A binder for this site on PqqD (coenzyme PQQ synthesis protein D, from Bacillota) had to cover a patch of largely nonpolar side chains while accommodating the charged groups and exposed backbone around it. Nothing was tested at the bench: all structures and effects on binding described here were computed.

Target sequence: MKIKEGYLVREIADCYIVVPVGERVIEFKGIMTLNDTGNFIWRCLTEDISYNQLLTSILDEYEIDEVTAKADLDDFIQSARESGVLEE

Starting binder, a 94-residue minibinder: NQFRKLKRMVREVLERMLRIYIRILQKVLKKSKEPNEEIKDELEKALEVIKEKLDEALEKIKKEFPNITEEEEDYIDKVAEEVVELLKEIVENQ

Computed backbone of the complex, before any changes:
């Protein structure tokens, strides 16, 4: 899975804002905001990566347990699907 | 605390302005598949209207806090500048 091309991410107001550019504007359904963990996940998804590899990357980057990391990752994936930014 | 509440209110304004502008972009771009000077002029006029609405909304936030600090005002002013720059970048990438 990976993030589709055609999005900008900017840090404004202490969060990361995902906005579409070009043709992605027409299909865009809603503003997606990311916290620090979400921004990390987004950066990992700039290239194709498996769920388990991404989970491992989260666990290596943060001092959190696997249950919490999995919950955060599942929440991100759900939001990314609803916003239409995820390519699976 | 006041700064946390203020930041939340500012983020809500930011998200609202972005949603409004993206909806305008969608309507304008659906009318024509090809960018042209009329499309760019329409988007720039909409950007100026959004800038005015953003400034008005952020000034209302400042007035809701009679004891607002210089740091809090600087935060709001910085966000206003960053949002305008983001909207300009979105238009430039069309």
């Amino acid at each position: 899975m990976k993030i589709k091309e055609g999005y900008l991410v900017r840090e404004i107001a202490d969060c990361y804002i995902v906005v579409p550019v070009g043709e992605r504007v027409i299909e865009f359904k809603g503003i997606m905001t990311l916290n620090d963990t979400g921004n990390f996940i987004w950066r990992c998804l700039t290239e194709d990566i498996s769920y388990n590899q991404l989970l491992t990357s989260i666990l290596d980057e943060y001092e959190i347990d696997e249950v919490t990391a999995k919950a955060d990752l599942d929440d991100f994936i759900q939001s990314a699907r609803e916003s239409g930014v995820l390519e699976e | 605390n006041q700064f946390r509440k203020l930041k939340r209110m500012v983020r809500e304004v930011l998200e609202r302005m972005l949603r409004i502008y993206i909806r305008i972009l969608q309507k304008v771009l659906k009318k024509s598949k090809e960018p042209n000077e009329e499309i760019k002029d329409e988007l720039e006029k909409a950007l100026e209207v959004i800038k005015e609405k953003l400034d008005e909304a952020l000034e209302k936030i400042k007035k809701e806090f009679p004891n607002i600090t210089e740091e809090e005002e600087d935060y709001i002013d910085k966000v206003a500048e960053e949002v305008v720059e983001l909207l300009k970048e979105i238009v430039e990438n069309q």

The binder faced the site with helices 1 and 3. These lay across target strand residues such as I12 and V19, loop residues F28 and I31, and a short helix carrying V25 and I26. Binder K7 and E89 formed salt bridges with target D14 and R10, respectively. Each trial started from the best design so far, called the incumbent. Residues below belong to the binder unless identified as the target's.

## Trial 1: E15F

E15, in helix 1, only grazed target I31 and T33. Predicted affinity rose with E15F, and the variant became the incumbent. The phenyl ring rested on target I17, I31 and T33, probably suiting this mostly nonpolar surface better than a carboxylate had. Nearby, L18 reached target I17, and R11 traded contact with target C15 for a hydrogen bond to the backbone of target A13.

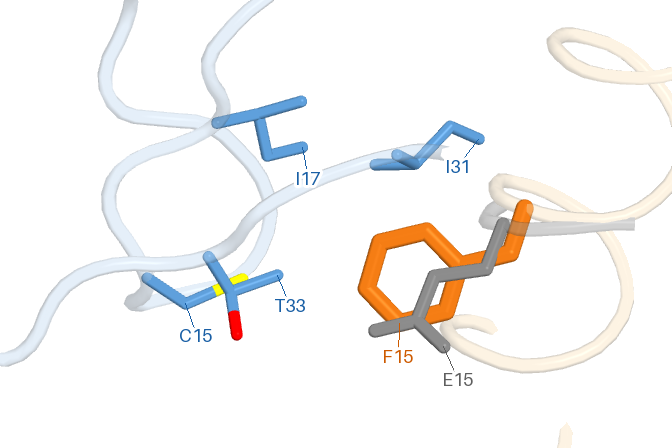
E15F is shown with the old side chain in gray, the new one in orange, and target C15, I17, I31 and T33 in blue. Throughout, dashed lines are the polar contacts of just the one model drawn; the text goes by what most predictions agree on, which may be fewer bonds.

## Trial 2: D55E

D55E lengthened a helix 2 side chain that had no stable contact with the target. Predicted affinity was essentially unchanged, and the incumbent stayed. E55 kept the same charge and also remained outside the interface.

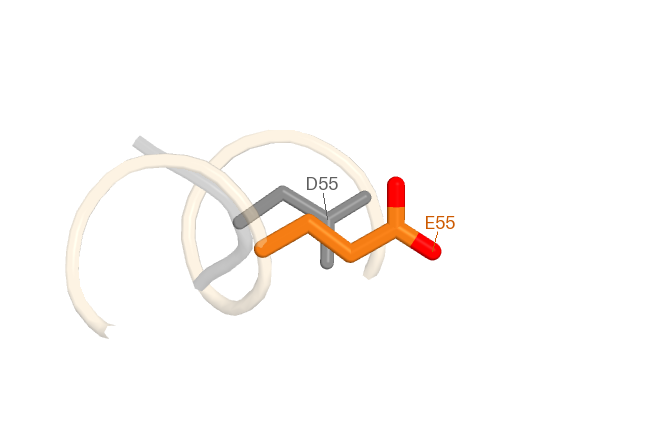
D55E is shown, with no target residue near enough to draw.

## Trial 3: F15Y+Q94H

F15 lay against target I17, I31 and T33, while the terminal Q94 brushed target G22 and its surroundings. The pair was expected to hurt binding and was dropped. Y15 touched target C15 instead of I31, and H94 settled on target G22. A hydroxyl may have fitted poorly among the isoleucines, although neither substitution was tried alone.

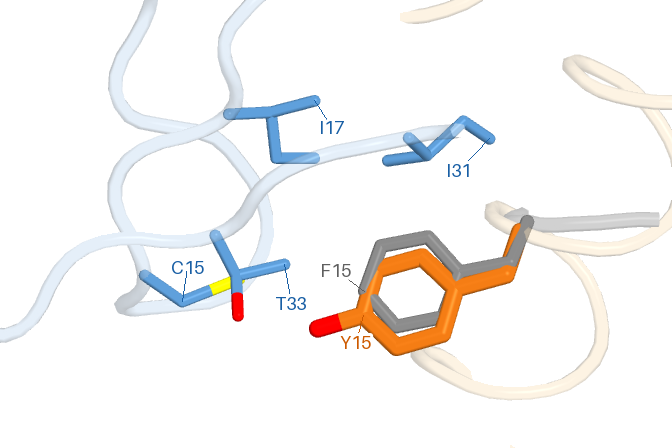
F15Y is shown beside target C15, I17, I31 and T33.

## Trial 4: Q26E+L86E

Q26, in helix 1, hydrogen-bonded to the backbone of target V25 and F28, and L86, in helix 3, covered target R10, I12 and V19. Predicted affinity fell steeply. The variant could not be placed reliably on the target, so its contacts were unknown. Either substitution could have been responsible, since a carboxylate cannot donate hydrogen bonds as an amide does and is costly to bury in place of leucine.

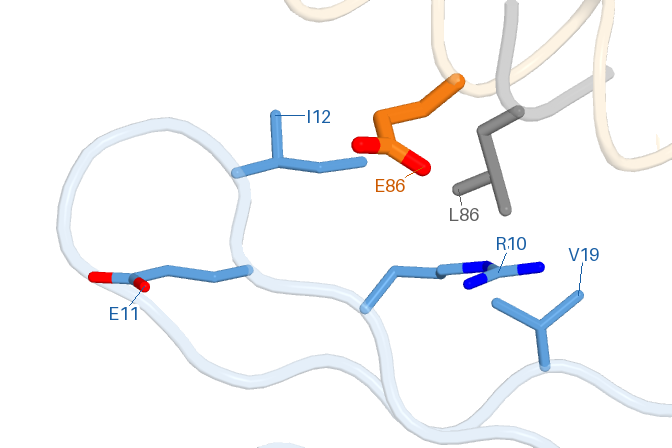
L86E is shown with target R10, E11, I12 and V19.

## Trial 5: K30L

K30, late in helix 1, leaned on target I26. K30L made little difference to predicted affinity and was not kept. Leucine touched the same residue, suggesting that the hydrocarbon portion of lysine already served that purpose.

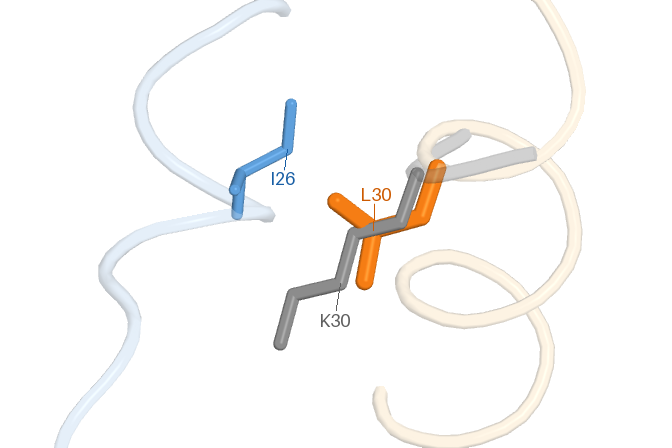
K30L is shown next to target I26.

## Trial 6: E12Q+K30L+L86D

E12 had no lasting target contact, K30 touched target I26, and L86 sat over target R10, I12 and V19. Together the substitutions were expected to hurt badly. D86 gained a salt bridge to target R10 but lost target V19, and E82 and E89 lost packing contacts. Because Q12 stayed off the interface and K30L had been neutral alone, the likeliest cause was a charge replacing nonpolar bulk at position 86.

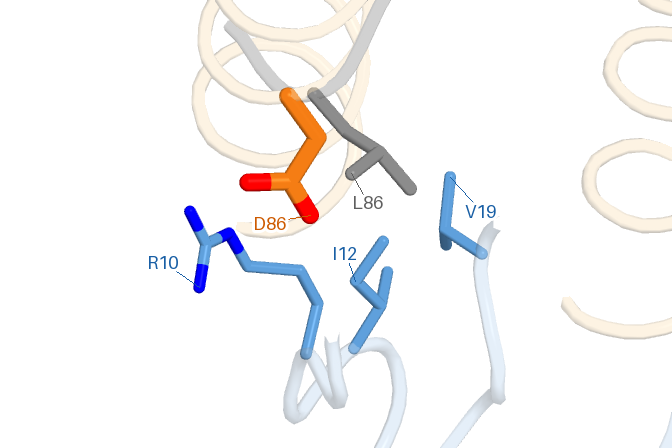
L86D is shown with target R10, I12 and V19.

## Trial 7: L29F+I90L

L29, in helix 1, contacted target V25 and I26, and I90, in helix 3, contacted target V19. This pair lowered predicted affinity. L90 retained its partner, but F29 exchanged target V25 for G22. Q26 lost its hydrogen bond to target F28, and R19 and K30 lost contacts too. The larger ring may have nudged helix 1, though a cost from I90L could not be excluded.

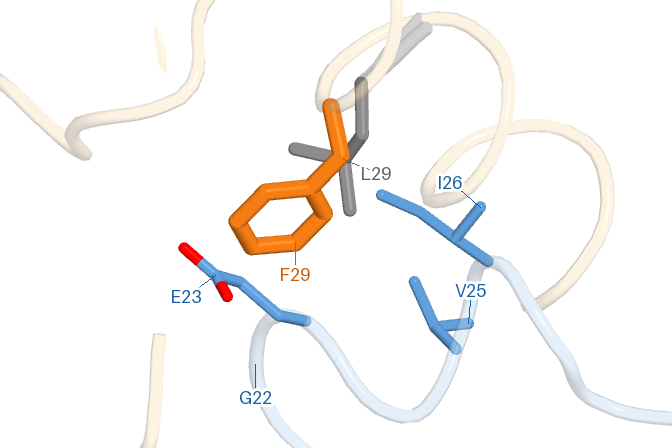
L29F is shown among target G22, E23, V25 and I26.

## Trial 8: L25V

L25, in helix 1, rested against target V25. Predicted affinity held level with L25V, leaving the incumbent in place. The shorter side chain still reached the same target residue, so leucine's extra length appeared unnecessary.

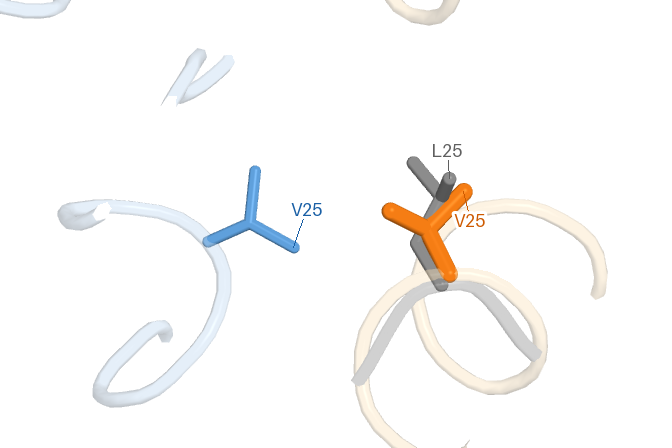
L25V is shown facing target V25.

## Trial 9: L86F

L86F put an aromatic ring where leucine had covered target R10, I12 and V19. It was expected neither to help nor to hurt, and was not adopted. F86 additionally reached target L8 and I17, and new polar contacts appeared elsewhere. The position seemed to accept a larger nonpolar group, but the added contacts did not explain the flat result.

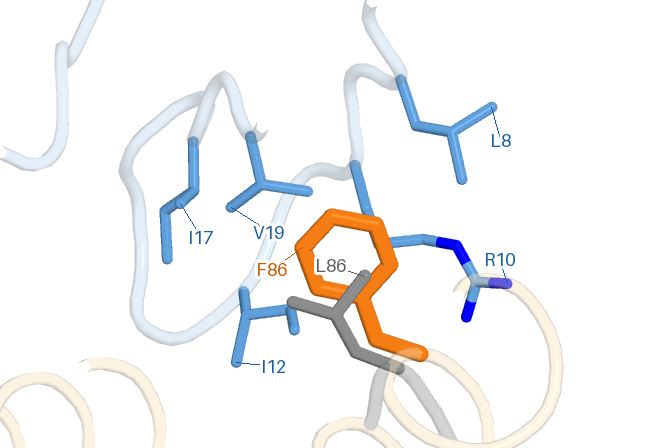
L86F is shown with target L8, R10, I12, I17 and V19.

## Trial 10: R11K+E82Q+N93R

R11, in helix 1, hydrogen-bonded to the backbone of target A13. In helix 3, E82 touched target I12, while N93 touched target V21 and shared a backbone hydrogen bond with target G22. Predicted affinity hardly moved, and the incumbent stood. K11 lost the hydrogen bond, Q82 kept its contact, and R93 lay on target L8 and V21, near the like charge of target R10. Small gains and losses may have cancelled.

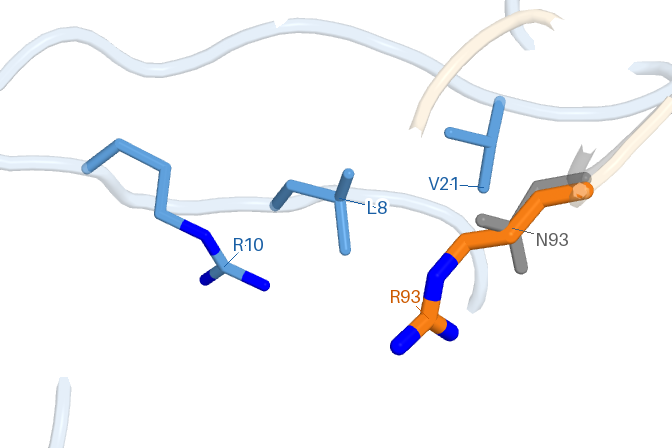
N93R is shown near target L8, R10 and V21.

## Trial 11: K7E+Q26S

K7 paired with target D14, and Q26 bonded to the backbone of target V25 and F28. With both replaced, predicted affinity fell. E7 set a negative charge beside target D14, while S26 still touched target V25 but made neither hydrogen bond. Repulsion and serine's short reach were both plausible causes.

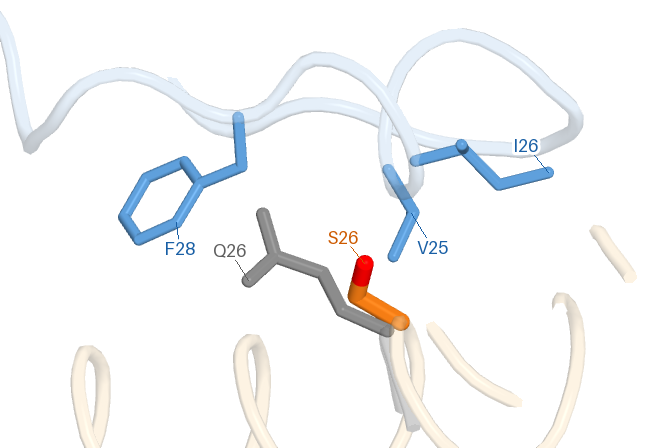
Q26S is shown with target V25, I26 and F28.

## Trial 12: L14K+Y75R

L14, in helix 1, lay on target I12 and I17, and Y75, in helix 3, lay on target A13. A large drop in predicted affinity followed these substitutions, and no dependable bound arrangement emerged. Placing charges against nonpolar partners probably carried a desolvation cost, but the blame could not be divided.

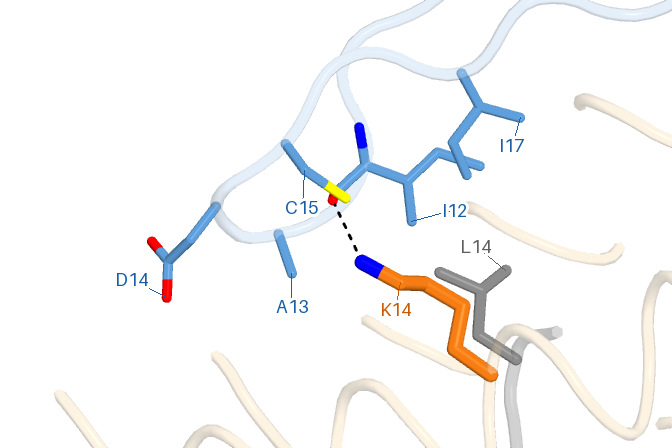
L14K is shown beside target I12, A13, D14, C15 and I17.

## Trial 13: R19N+Y75W

R19, in helix 1, rested on target I31, and Y75 on target A13. The combination was expected to help, and it joined E15F in a new incumbent. N19 only skimmed the target, while W75 stayed on target A13. R11 gained a hydrogen bond to the backbone of target D14 and contact with target C15, and I22 reached target V19, although L14 loosened from target I12. The benefit may have come from this resettling rather than from either new side chain directly.

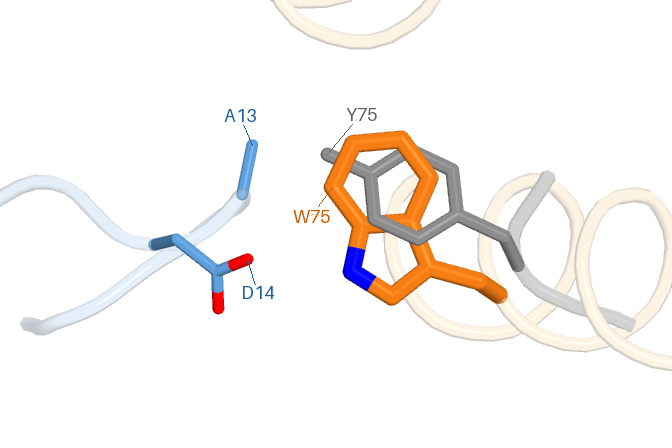
Y75W is shown next to target A13 and D14.

## Trial 14: N1S+L18I+I20L

Of these residues only L18, in helix 1, steadily touched the target, at I17 and I31. Predicted affinity stayed about the same, so none of the substitutions was retained. I18 kept target I31 but lost target I17, and S1 and L20 remained off the interface. New packing by F15, N19 and V83 may have compensated.

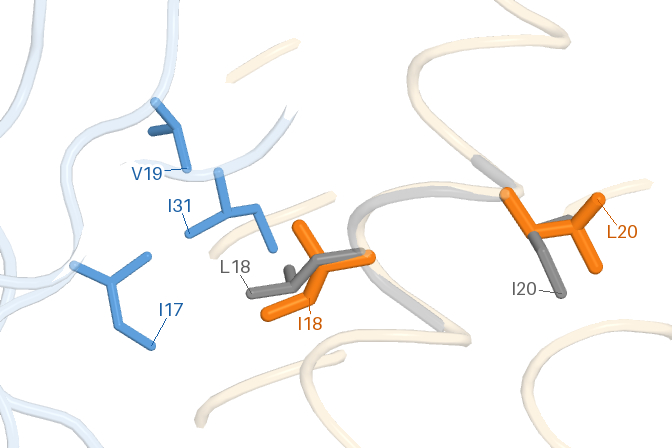
L18I and I20L are shown with target I17, V19 and I31.

## Trial 15: R11L+L18F

R11 bonded to the backbone of target A13 and D14 and touched target C15, while L18 contacted target I17 and I31. Predicted affinity fell sharply. L11 merely rested on target A13, and F18 occupied target V19 and I31 as I22 lost target V19 and P20. Removing arginine's polar head, crowding I22 with a ring, or both could have accounted for the fall.

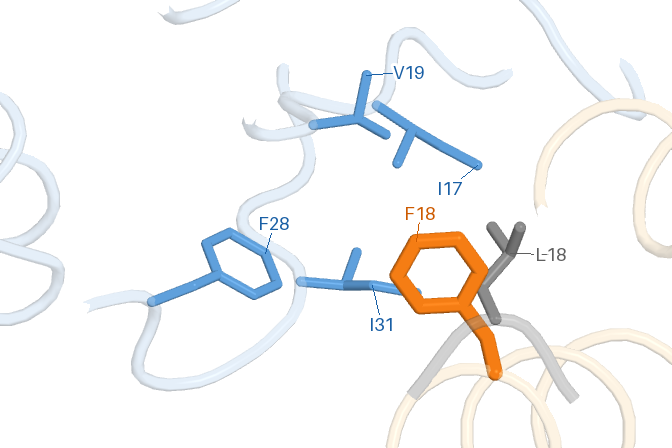
L18F is shown among target I17, V19, F28 and I31.

## Trial 16: W75L+I90W

Along helix 3, W75 touched target A13 and I90 touched target V19. These substitutions were expected to hurt severely. L75 had no steady target contact. W90 kept target V19 and added packing and a backbone hydrogen bond at target P20, but I22 lost both of those residues. The indole may have displaced I22, with the vacated contact at position 75 another possible cost.

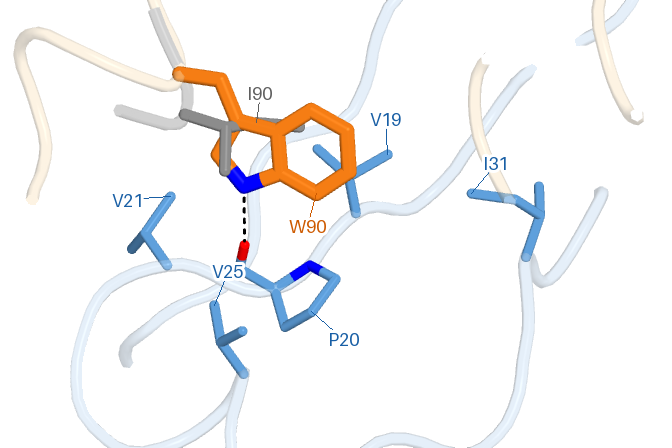
I90W is shown with target V19, P20, V21, V25 and I31.

## Trial 17: L14A+R23Y+N93R

By now L14 only brushed target I12, A13 and I17. R23, in helix 1, lay on target F28 and bonded to the backbone of target K29, and N93 met target V21 and G22. Predicted affinity rose, and all three substitutions entered the incumbent.

Y23 preserved arginine's contacts and added a hydrogen bond to the backbone of target G30. A14 grazed target I12, which F15 and L18 now reached, and N19 bonded to the backbone of target I31. R93 again touched target L8 and V21 near target R10. Since N93R had appeared in a neutral combination, the helix 1 substitutions seemed likelier contributors, but none was isolated.

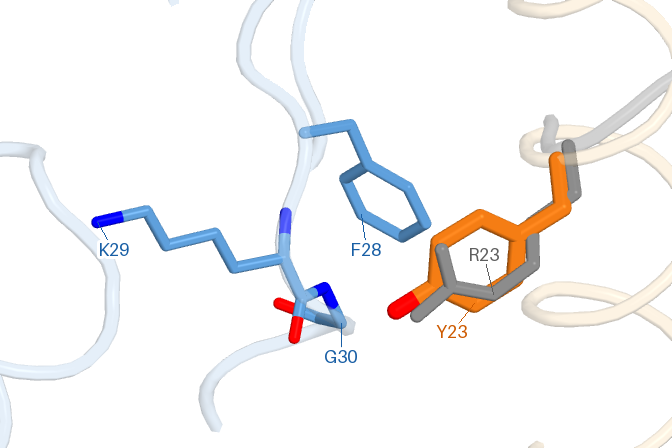
R23Y is shown beside target F28, K29 and G30.

## Trial 18: R11Y

R11 still hydrogen-bonded to the backbone of target A13 and D14 and lay against target C15. R11Y reduced predicted affinity and was discarded. Y11 kept only target C15, F15 and L18 lost target I12, and W75 lost a hydrogen bond to target D14. Lysine had been tolerated in trial 10 without a backbone bond, so a flexible, positive side chain near target D14 may have mattered more than the bonds themselves.

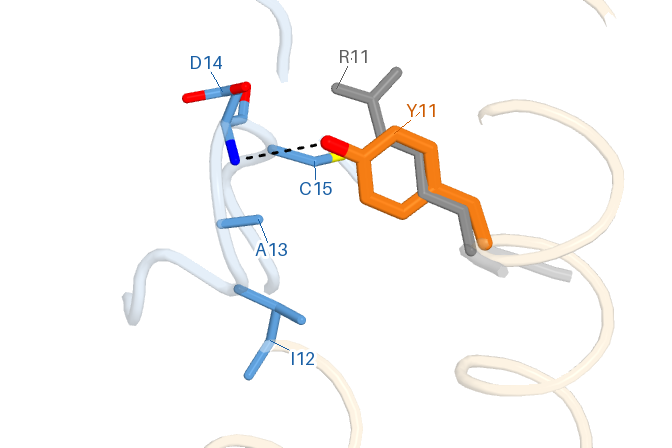
R11Y is shown with target I12, A13, D14 and C15.

## The resulting design

The best design came from trial 17 and carried L14A+E15F+R19N+R23Y+Y75W+N93R. Its predicted affinity was far above that of the start, and its interface was modelled with confidence.

Final sequence: NQFRKLKRMVREVAFRMLNIYIYILQKVLKKSKEPNEEIKDELEKALEVIKEKLDEALEKIKKEFPNITEEEEDWIDKVAEEVVELLKEIVERQ

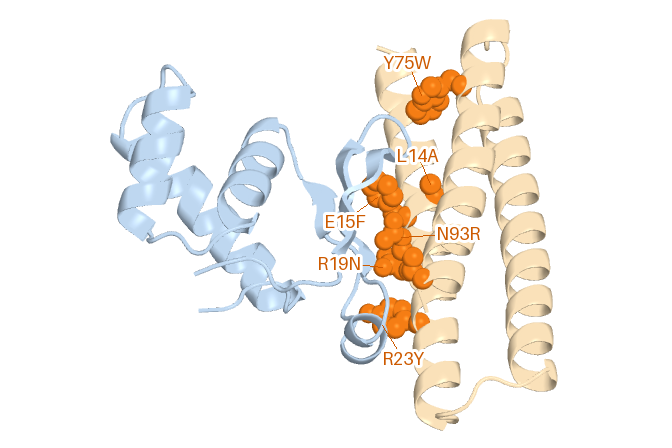
The whole final complex is shown with the target in pale blue, the binder in pale orange, and side chains that differ from the start as orange spheres.

## What the predictions favored

The predictions favored a nonpolar center over target I12, I17, V19 and I31, supplied by F15, L18, I22, L86 and I90. Phenylalanine at 15 was the only gain traced to a single substitution, and position 86 accepted leucine or phenylalanine. Tyrosine at 23, against target F28, and tryptophan at 75, against target A13, belonged to favorable combinations, as did a small residue at 14.

Around that center, the preferred designs matched the target's backbone and charges. They had amides at 19 and 26 for backbone hydrogen bonds, positive side chains at 7 and 11 near target D14, and a glutamate at 89, never varied, paired with target R10. Positions 25, 30 and 55 tolerated the substitutions tried without gaining from them.

The changes to avoid, judged mostly from combined substitutions, were acids at 7, 26 or 86, serine at 26, positive charges at 14 and 75 together, and leucine or tyrosine at 11. Large rings at 18, 29 or 90 were also disfavored: each reached new target residues, but in designs where other binder side chains lost established contacts.